User: The target is elongation factor P from Desulfitobacterium hafniense.

Target sequence: MISSNEFKTGLTIEVDNDVYTIIEFQHVKPGKGAAFVRTKLKNVKTGGITERKFNAGEKVPKAHVERREMQYLYKDGDHFVAMDNETYEQTSLTEAQIGDGVKYLKENMNLGILFFNGTVIGVDLPNTVILEVAHTEPGVRGDTATGGSKPATLETGAVVQVPFFVNEGEKLIIDTRTGNYVQRA

Starting minibinder: MRRMTNRQIAALQIRGLLGALRQGDVEEAADNVREFRRFASRRQRRNVRRILRRYRAPRLARYLR

Folding the sequences together gives this model.
Amino acid sequence: MISSNEFKTGLTIEVDNDVYTIIEFQHVKPGKGAAFVRTKLKNVKTGGITERKFNAGEKVPKAHVERREMQYLYKDGDHFVAMDNETYEQTSLTEAQIGDGVKYLKENMNLGILFFNGTVIGVDLPNTVILEVAHTEPGVRGDTATGGSKPATLETGAVVQVPFFVNEGEKLIIDTRTGNYVQRA
Amino acid sequence: MRRMTNRQIAALQIRGLLGALRQGDVEEAADNVREFRRFASRRQRRNVRRILRRYRAPRLARYLR
Repeated sequence: MISSNEFKTGLTIEVDNDVYTIIEFQHVKPGKGAAFVRTKLKNVKTGGITERKFNAGEKVPKAHVERREMQYLYKDGDHFVAMDNETYEQTSLTEAQIGDGVKYLKENMNLGILFFNGTVIGVDLPNTVILEVAHTEPGVRGDTATGGSKPATLETGAVVQVPFFVNEGEKLIIDTRTGNYVQRA
Repeated sequence: MRRMTNRQIAALQIRGLLGALRQGDVEEAADNVREFRRFASRRQRRNVRRILRRYRAPRLARYLR
């Protein structure tokens, strides 16, 4: 338990069975009425930002979030199997736990797994990944160095927009947070 | 020394196999598959056969028998 009087930016707390990071707080003492702390909370799982008031001295559970570094091994049915880099224990992740980044998931990729009370509450992918082009139409429009883009299907099944000069079999650097083509690897 | 289960040992070999496949090191890949086979469950073996096909190394699956 931690008091609202002890809030600091970066602390994680449990609110309504969700884990939040305190990103901003302000102590308020009205002329009349009880003092309170106006707090901006970022949901660790969703990234959503909400604002909440806590009474001064209100006790809230401190969330003890553990981050473990793991390597993605393979997909097994509808689950994604990762191995802990230190213990070598395996964890099965769902598509929902991984989120939109699942389409950039490549074997042996490092993942940061966030745990709360033995439950996965977040999966962090590396900011970039190198993925091979499985399919894209040839650039048939003459000078393909500028101006236009075309869809490319990557080895993971993800579809990204690439310059016309990109060909099948090329390896691309992809931003896992935006899904954008960065450059050829 | 940490006590590792067969599944944990097999998972280590999968990591080594994936590294070798990415580097095109066929001998290292074969070593990893052979060691993996000693500890792997049937489900793990099935998944590694799929990996070998995806990385265009299906001949290494002979070591999973």

Expert: All structures and changes in binding discussed here are computed, not measured.

User: Would you expect p.Gly19Leu with p.Asn47Ala to help this binder engage the target?

Expert: No, the pair is predicted to hinder engagement. Position 19, in binder helix 1, only grazes target Asn108 either way. In helix 3, alanine keeps contact with target Tyr74 but loses asparagine's hydrogen bond to target Asp76. That loss may matter, though neither change is tried alone. The starting design remains the parent.

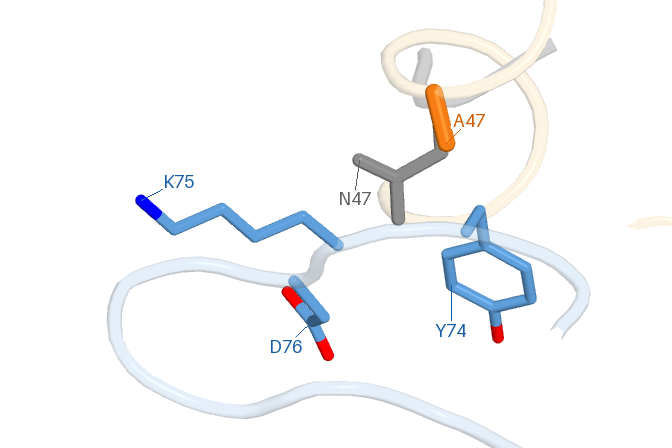
The p.Asn47Ala site with target Tyr74, Lys75 and Asp76, showing the old side chain gray, the new orange and target residues blue. The close-ups each come from a single predicted structure, whose polar contacts are dashed; some don't hold up in repeat predictions, and the text doesn't count them.

User: True or false: p.Leu12Val would outperform the parent in binding.

Expert: True, it is predicted to outperform it. Leucine at this helix 1 position rests against target Tyr88, while valine reaches both Tyr88 and Met83. The shorter, branched side chain may fit this hydrophobic patch more snugly. The variant becomes the parent.

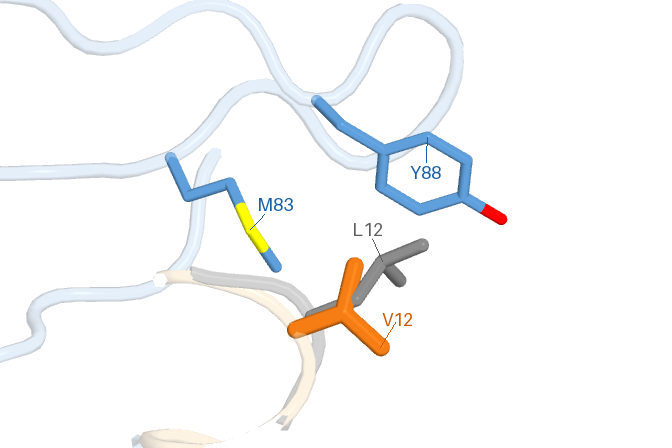
Binder p.Leu12Val beside target Met83 and Tyr88.

User: I'm planning to introduce p.Gln44Arg. What happens to binding?

Expert: Predicted binding drops sharply. Binder Gln44, in helix 3, only brushes target Tyr74 and Gln90, and the arginine variant cannot be placed reliably. A longer, charged side chain may crowd this spot, but such light contacts explain little. The parent stays.

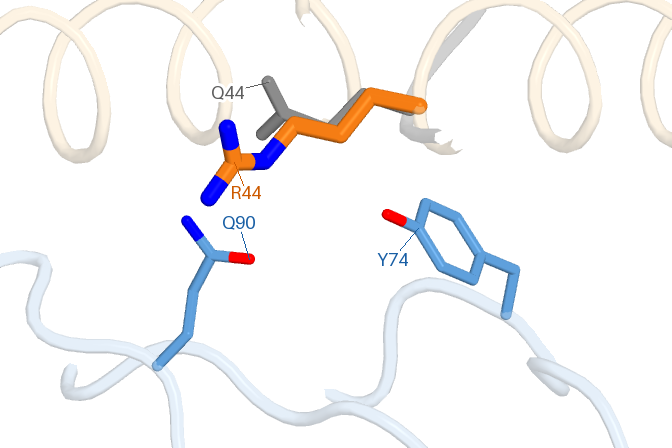
The p.Gln44Arg variant in the parent's pose, near target Tyr74 and Gln90.

User: After p.Ile51Leu, does the binder hold the target more or less avidly?

Expert: More avidly, the prediction suggests. This helix 3 residue trades contact with target Tyr74 for Glu107, which binder Arg54 now also leans against. Binder Arg22 no longer sits near the like charge of target Lys106. Leucine's different branching may let the helix settle better. This is the new parent.

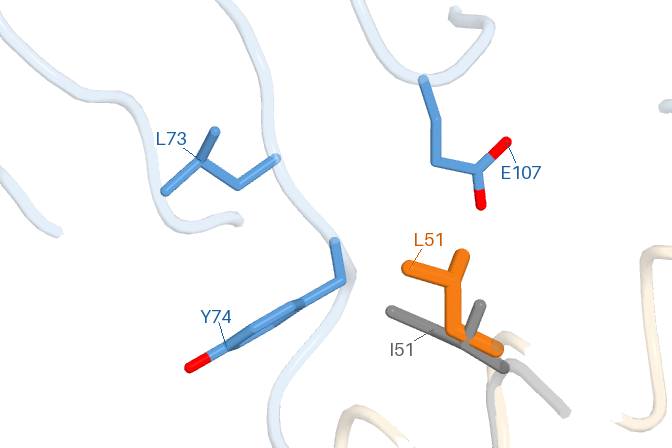
Binder p.Ile51Leu among target Leu73, Tyr74 and Glu107.

User: How would you describe the impact of p.Ala11Gly on binding?

Expert: Negligible, by prediction. Alanine in helix 1 sits against target Met83 and Gln90, whereas glycine merely skims them and Leu73. Binder Val12's contact with Met83, which comes and goes between models, is present here and may compensate. The parent keeps alanine.

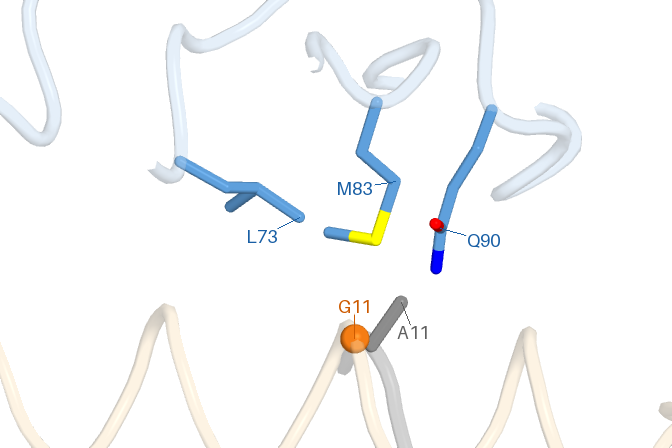
Binder p.Ala11Gly facing target Leu73, Met83 and Gln90.

User: Claim: the p.Asn47Gln variant and the parent bind about equally. True or false?

Expert: False; the variant is predicted to bind far worse. Glutamine hydrogen-bonds to target Tyr74 and Gln90 instead of Asp76, and the binder shifts. New contacts form, but binder Arg7 loses its backbone hydrogen bond with Gln90, and binder Ala11 leaves target Met83 and Gln90. One extra methylene seems to spoil the fit, so asparagine stays.

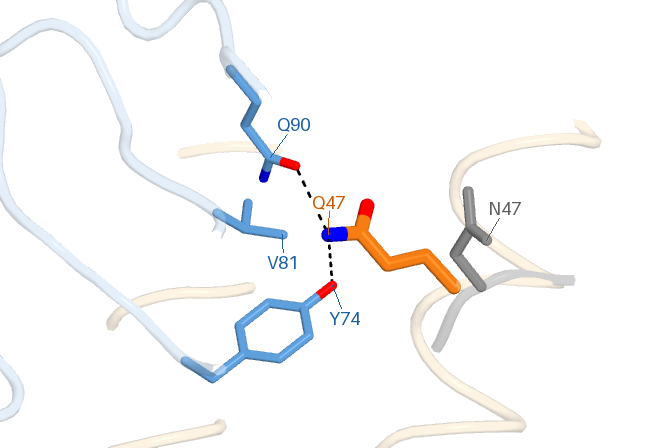
The p.Asn47Gln site with target Tyr74, Val81 and Gln90, the parent laid onto the new pose.

User: Would you expect p.Arg7Lys to help engagement?

Expert: No, predicted engagement seems unaffected. Lysine gives up arginine's snug contact with target Gln90 but keeps the backbone hydrogen bond to it. That bond may matter more than which basic side chain occupies this helix 1 position. The parent is unchanged.

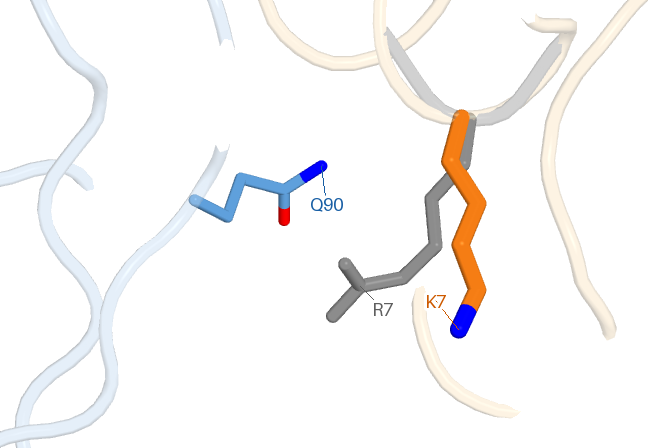
Binder p.Arg7Lys next to target Gln90.

User: True or false: p.Arg15Gln with p.Leu51Phe would outperform the parent.

Expert: False, it is predicted to underperform badly. In the parent, Arg15 of helix 1 lies across target Gln71 and Met83, and Leu51 meets target Glu107. The variant has no dependable placement. Glutamine may cover its patch poorly, or phenylalanine may be too bulky; the effects cannot be separated. Neither is kept.

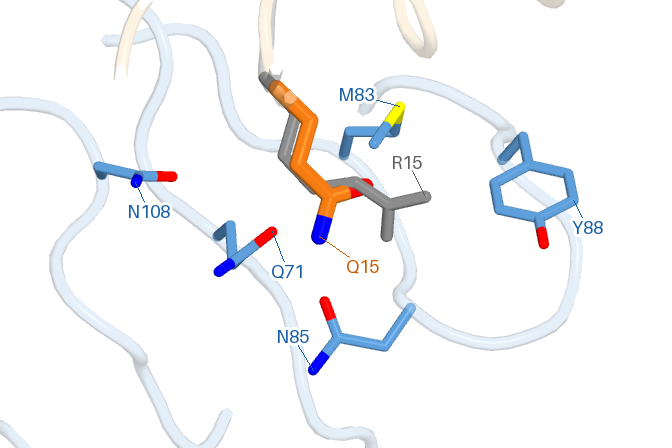
Binder p.Arg15Gln in the parent's pose, with target Gln71, Met83, Asn85, Tyr88 and Asn108.

User: Suppose I introduce p.Ile14Met. What happens to binding?

Expert: It decreases steeply in the prediction. Binder Ile14, in helix 1, nestles against target Leu73 and Tyr74, and with methionine no convincing complex emerges. Both are hydrophobic, so this patch probably prefers a compact, branched shape to a long, flexible one. Isoleucine stays.

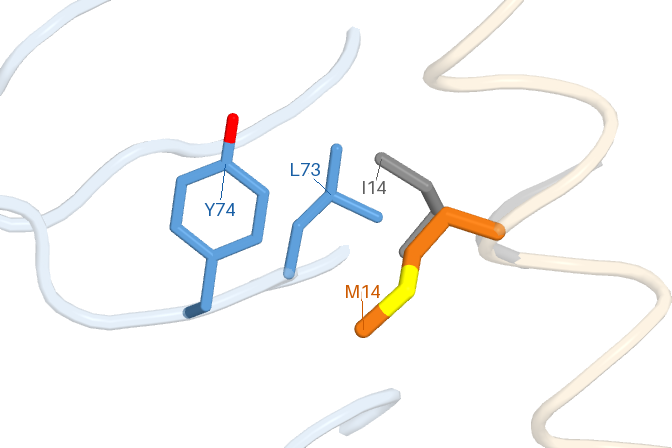
Binder p.Ile14Met against target Leu73 and Tyr74.

User: After p.Arg15Lys and p.Asn47Asp, is binding more or less avid?

Expert: Much less avid, the prediction says, and the binder's position becomes uncertain. Lysine preserves the charge that lay over target Gln71 and Met83. Aspartate, however, cannot donate asparagine's hydrogen bond and would face target Asp76 with a like charge. That makes it the likelier cause, though it is not isolated. Both changes are dropped.

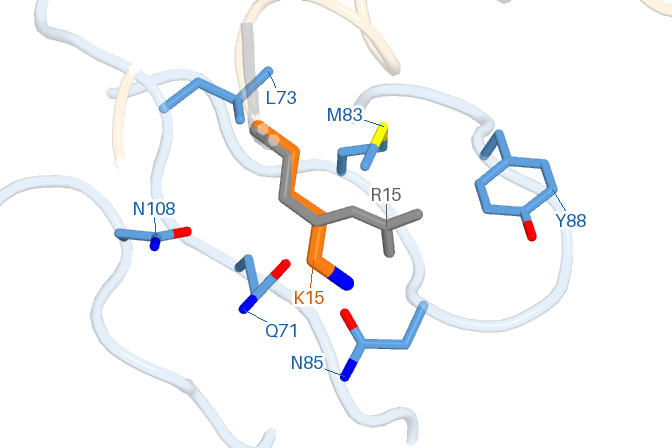
Binder p.Arg15Lys in the parent's pose, near target Gln71, Met83 and Asn108.

User: How would you describe the impact of p.Arg7Lys with p.Arg15Val?

Expert: Most likely negligible for predicted binding. Binder Lys7 again holds the backbone hydrogen bond with target Gln90, and Val15 touches target Gln71 and Met83 as arginine does. Position 15 therefore seems to supply surface contact, with no need for a positive charge. The parent stands.

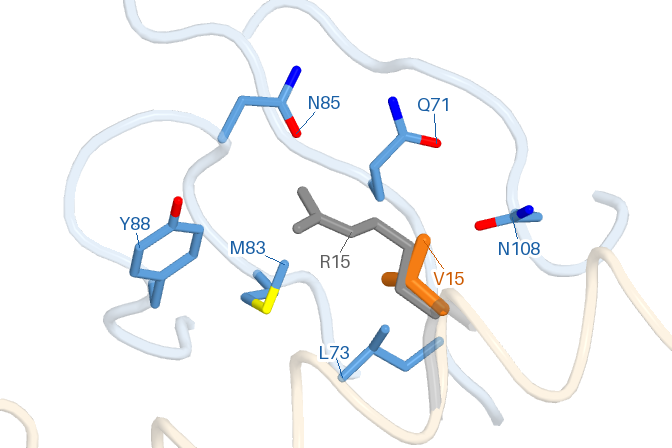
Binder p.Arg15Val near target Gln71, Met83 and Asn108.

User: Claim: p.Arg22Gln with p.Arg43Ala binds about as well as the parent. True or false?

Expert: False; it is predicted to bind better. Binder Arg22, in helix 1, has no steady partner, whereas glutamine hydrogen-bonds to the backbone of target Glu107. Ala43, in helix 3, gives up arginine's salt bridge with target Asp76, so that bridge appears dispensable. Binder Val12 and Leu51 also pick up target Met83 and Tyr74, respectively. Neither change earns sole credit, and both enter the parent.

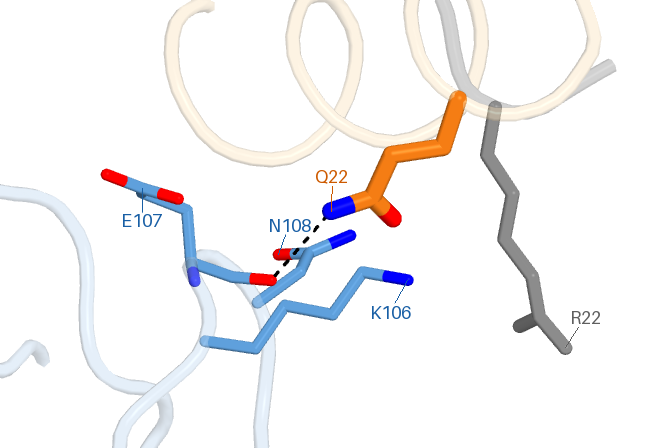
Binder p.Arg22Gln beside target Lys106, Glu107 and Asn108.

User: Would you expect p.Gln8Leu with p.Asn47Asp to help engagement?

Expert: No, it should hinder engagement severely; the prediction finds no reliable arrangement. Binder Gln8, in helix 1, lies against target Tyr88 and Glu89, where leucine might suit the ring but not the acid. Aspartate again would confront target Asp76. It appears in both failed pairs, which is suggestive without clearing leucine. The parent stays.

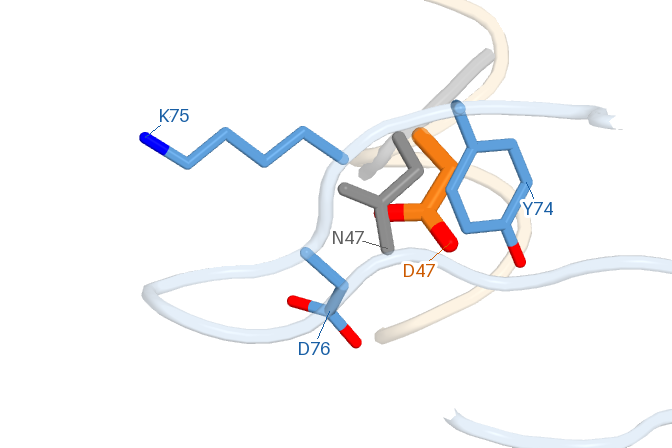
Binder p.Asn47Asp in the parent's pose, with target Tyr74, Lys75 and Asp76.

User: True or false: p.Tyr55Phe would outperform the parent.

Expert: False, its predicted binding is far weaker. Binder Tyr55, in helix 3, both touches target Glu107 and hydrogen-bonds to it. Phenylalanine lacks only the hydroxyl, yet the variant has no trustworthy pose, which points to that bond as an anchor. Tyrosine is retained.

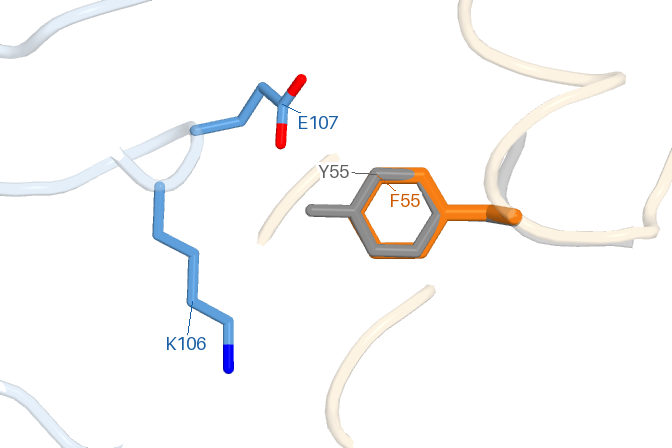
Binder p.Tyr55Phe in the parent's pose, by target Lys106 and Glu107.

User: I'm planning p.Gln22Glu with p.Arg54Gln. What happens to binding?

Expert: Predicted binding falls a long way, and no clear docking remains. Both parent residues hold target Glu107: Gln22 through its backbone, and Arg54, in helix 3, through a salt bridge. The pair removes a donor and a positive charge while adding an acid near an acid. Either change could be responsible, and neither is adopted.

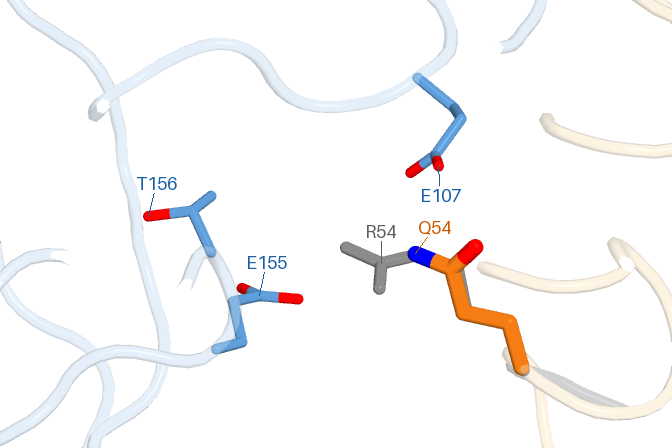
Binder p.Arg54Gln in the parent's pose, near target Glu107, Glu155 and Thr156.

User: After p.Val12Thr and p.Arg50Asn, is binding more or less avid?

Expert: Far less avid, according to the prediction. Binder position 12 leaves target Met83 and Tyr88 for Tyr74, while position 50, in helix 3, has no steady contact either way. Binder Arg7 loses its bond to target Gln90, and binder Arg54 and Tyr55 fit less closely against target Glu107. Threonine's hydroxyl may suit the hydrophobic patch poorly, though p.Arg50Asn could contribute. The parent is kept.

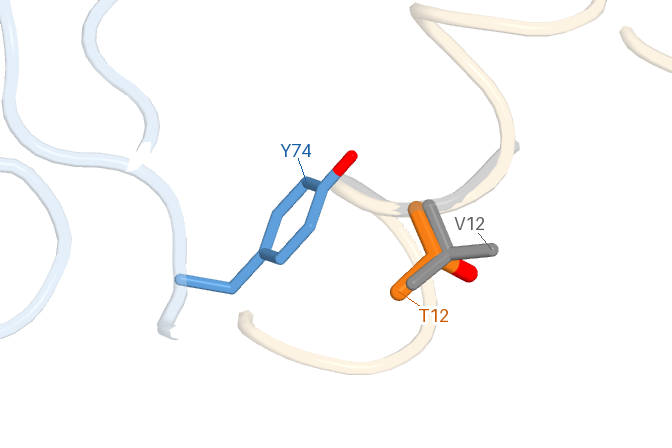
The p.Val12Thr site with target Tyr74, the parent laid onto the new pose.

User: How would you describe the impact of p.Gln22Glu alone?

Expert: Strongly negative, by prediction. Glutamine's hydrogen bond to the backbone of target Glu107 disappears, and glutamate finds no lasting partner, plausibly because it cannot donate that bond and is repelled by the acid. This change could account for the earlier pair's result, leaving p.Arg54Gln unresolved. Glutamine stays.

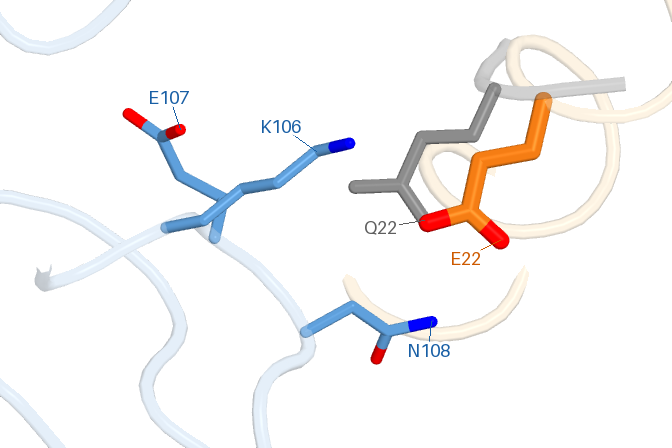
Binder p.Gln22Glu beside target Lys106, Glu107 and Asn108.

User: Claim: p.Arg7Asn with p.Arg54Phe binds about as well as the parent. True or false?

Expert: False; predicted binding is much worse, with no credible placement. Phenylalanine cannot reproduce binder Arg54's salt bridge with target Glu107, and asparagine might disturb binder Arg7's hold on target Gln90. Their shares are unknown, and the parent stands.

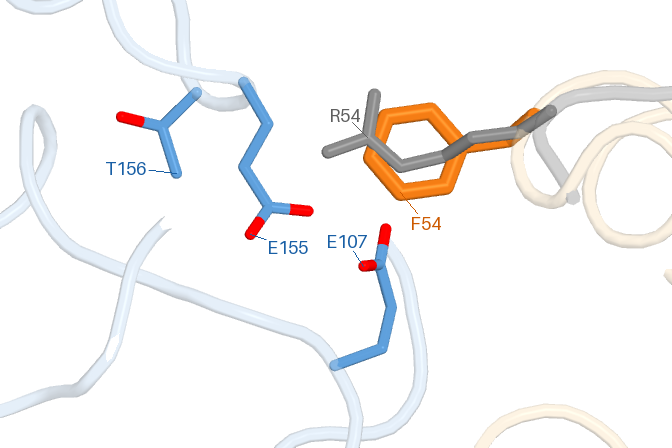
Binder p.Arg54Phe in the parent's pose, near target Glu107, Glu155 and Thr156.

User: Which design comes out best?

Expert: The one carrying p.Leu12Val, p.Arg22Gln, p.Arg43Ala and p.Ile51Leu. It is predicted to bind far better than the start, with a confidently modelled interface.

Final sequence: MRRMTNRQIAAVQIRGLLGALQQGDVEEAADNVREFRRFASRAQRRNVRRLLRRYRAPRLARYLR

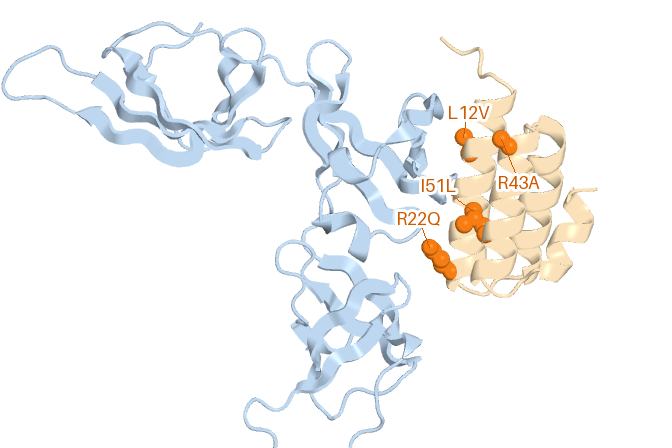
The final complex, with the target pale blue, the binder pale orange and the changed side chains as orange spheres.

User: What does this target want from a binder?

Expert: The predictions favor compact hydrophobic side chains against its strands: binder Val12 on target Met83 and Tyr88, Ile14 on target Leu73 and Tyr74, and Leu51 between target Tyr74 and Glu107.

They also favor well-placed hydrogen-bond donors. Binder Asn47 reaches target Asp76, while binder Gln22 and Tyr55 hold the target's Glu107 loop. Binder Arg54 adds a salt bridge there, though its value is never isolated.

Some binder positions look forgiving: 7 accepts lysine, 11 accepts glycine, 15 accepts valine alongside Lys7, and 43 can be alanine alongside Gln22.

The predictions argue against glutamate at binder position 22, methionine at 14, arginine at 44, glutamine at 47 and phenylalanine at 55. Aspartate at 47 and threonine at 12 are also suspect, though each appears only in paired changes.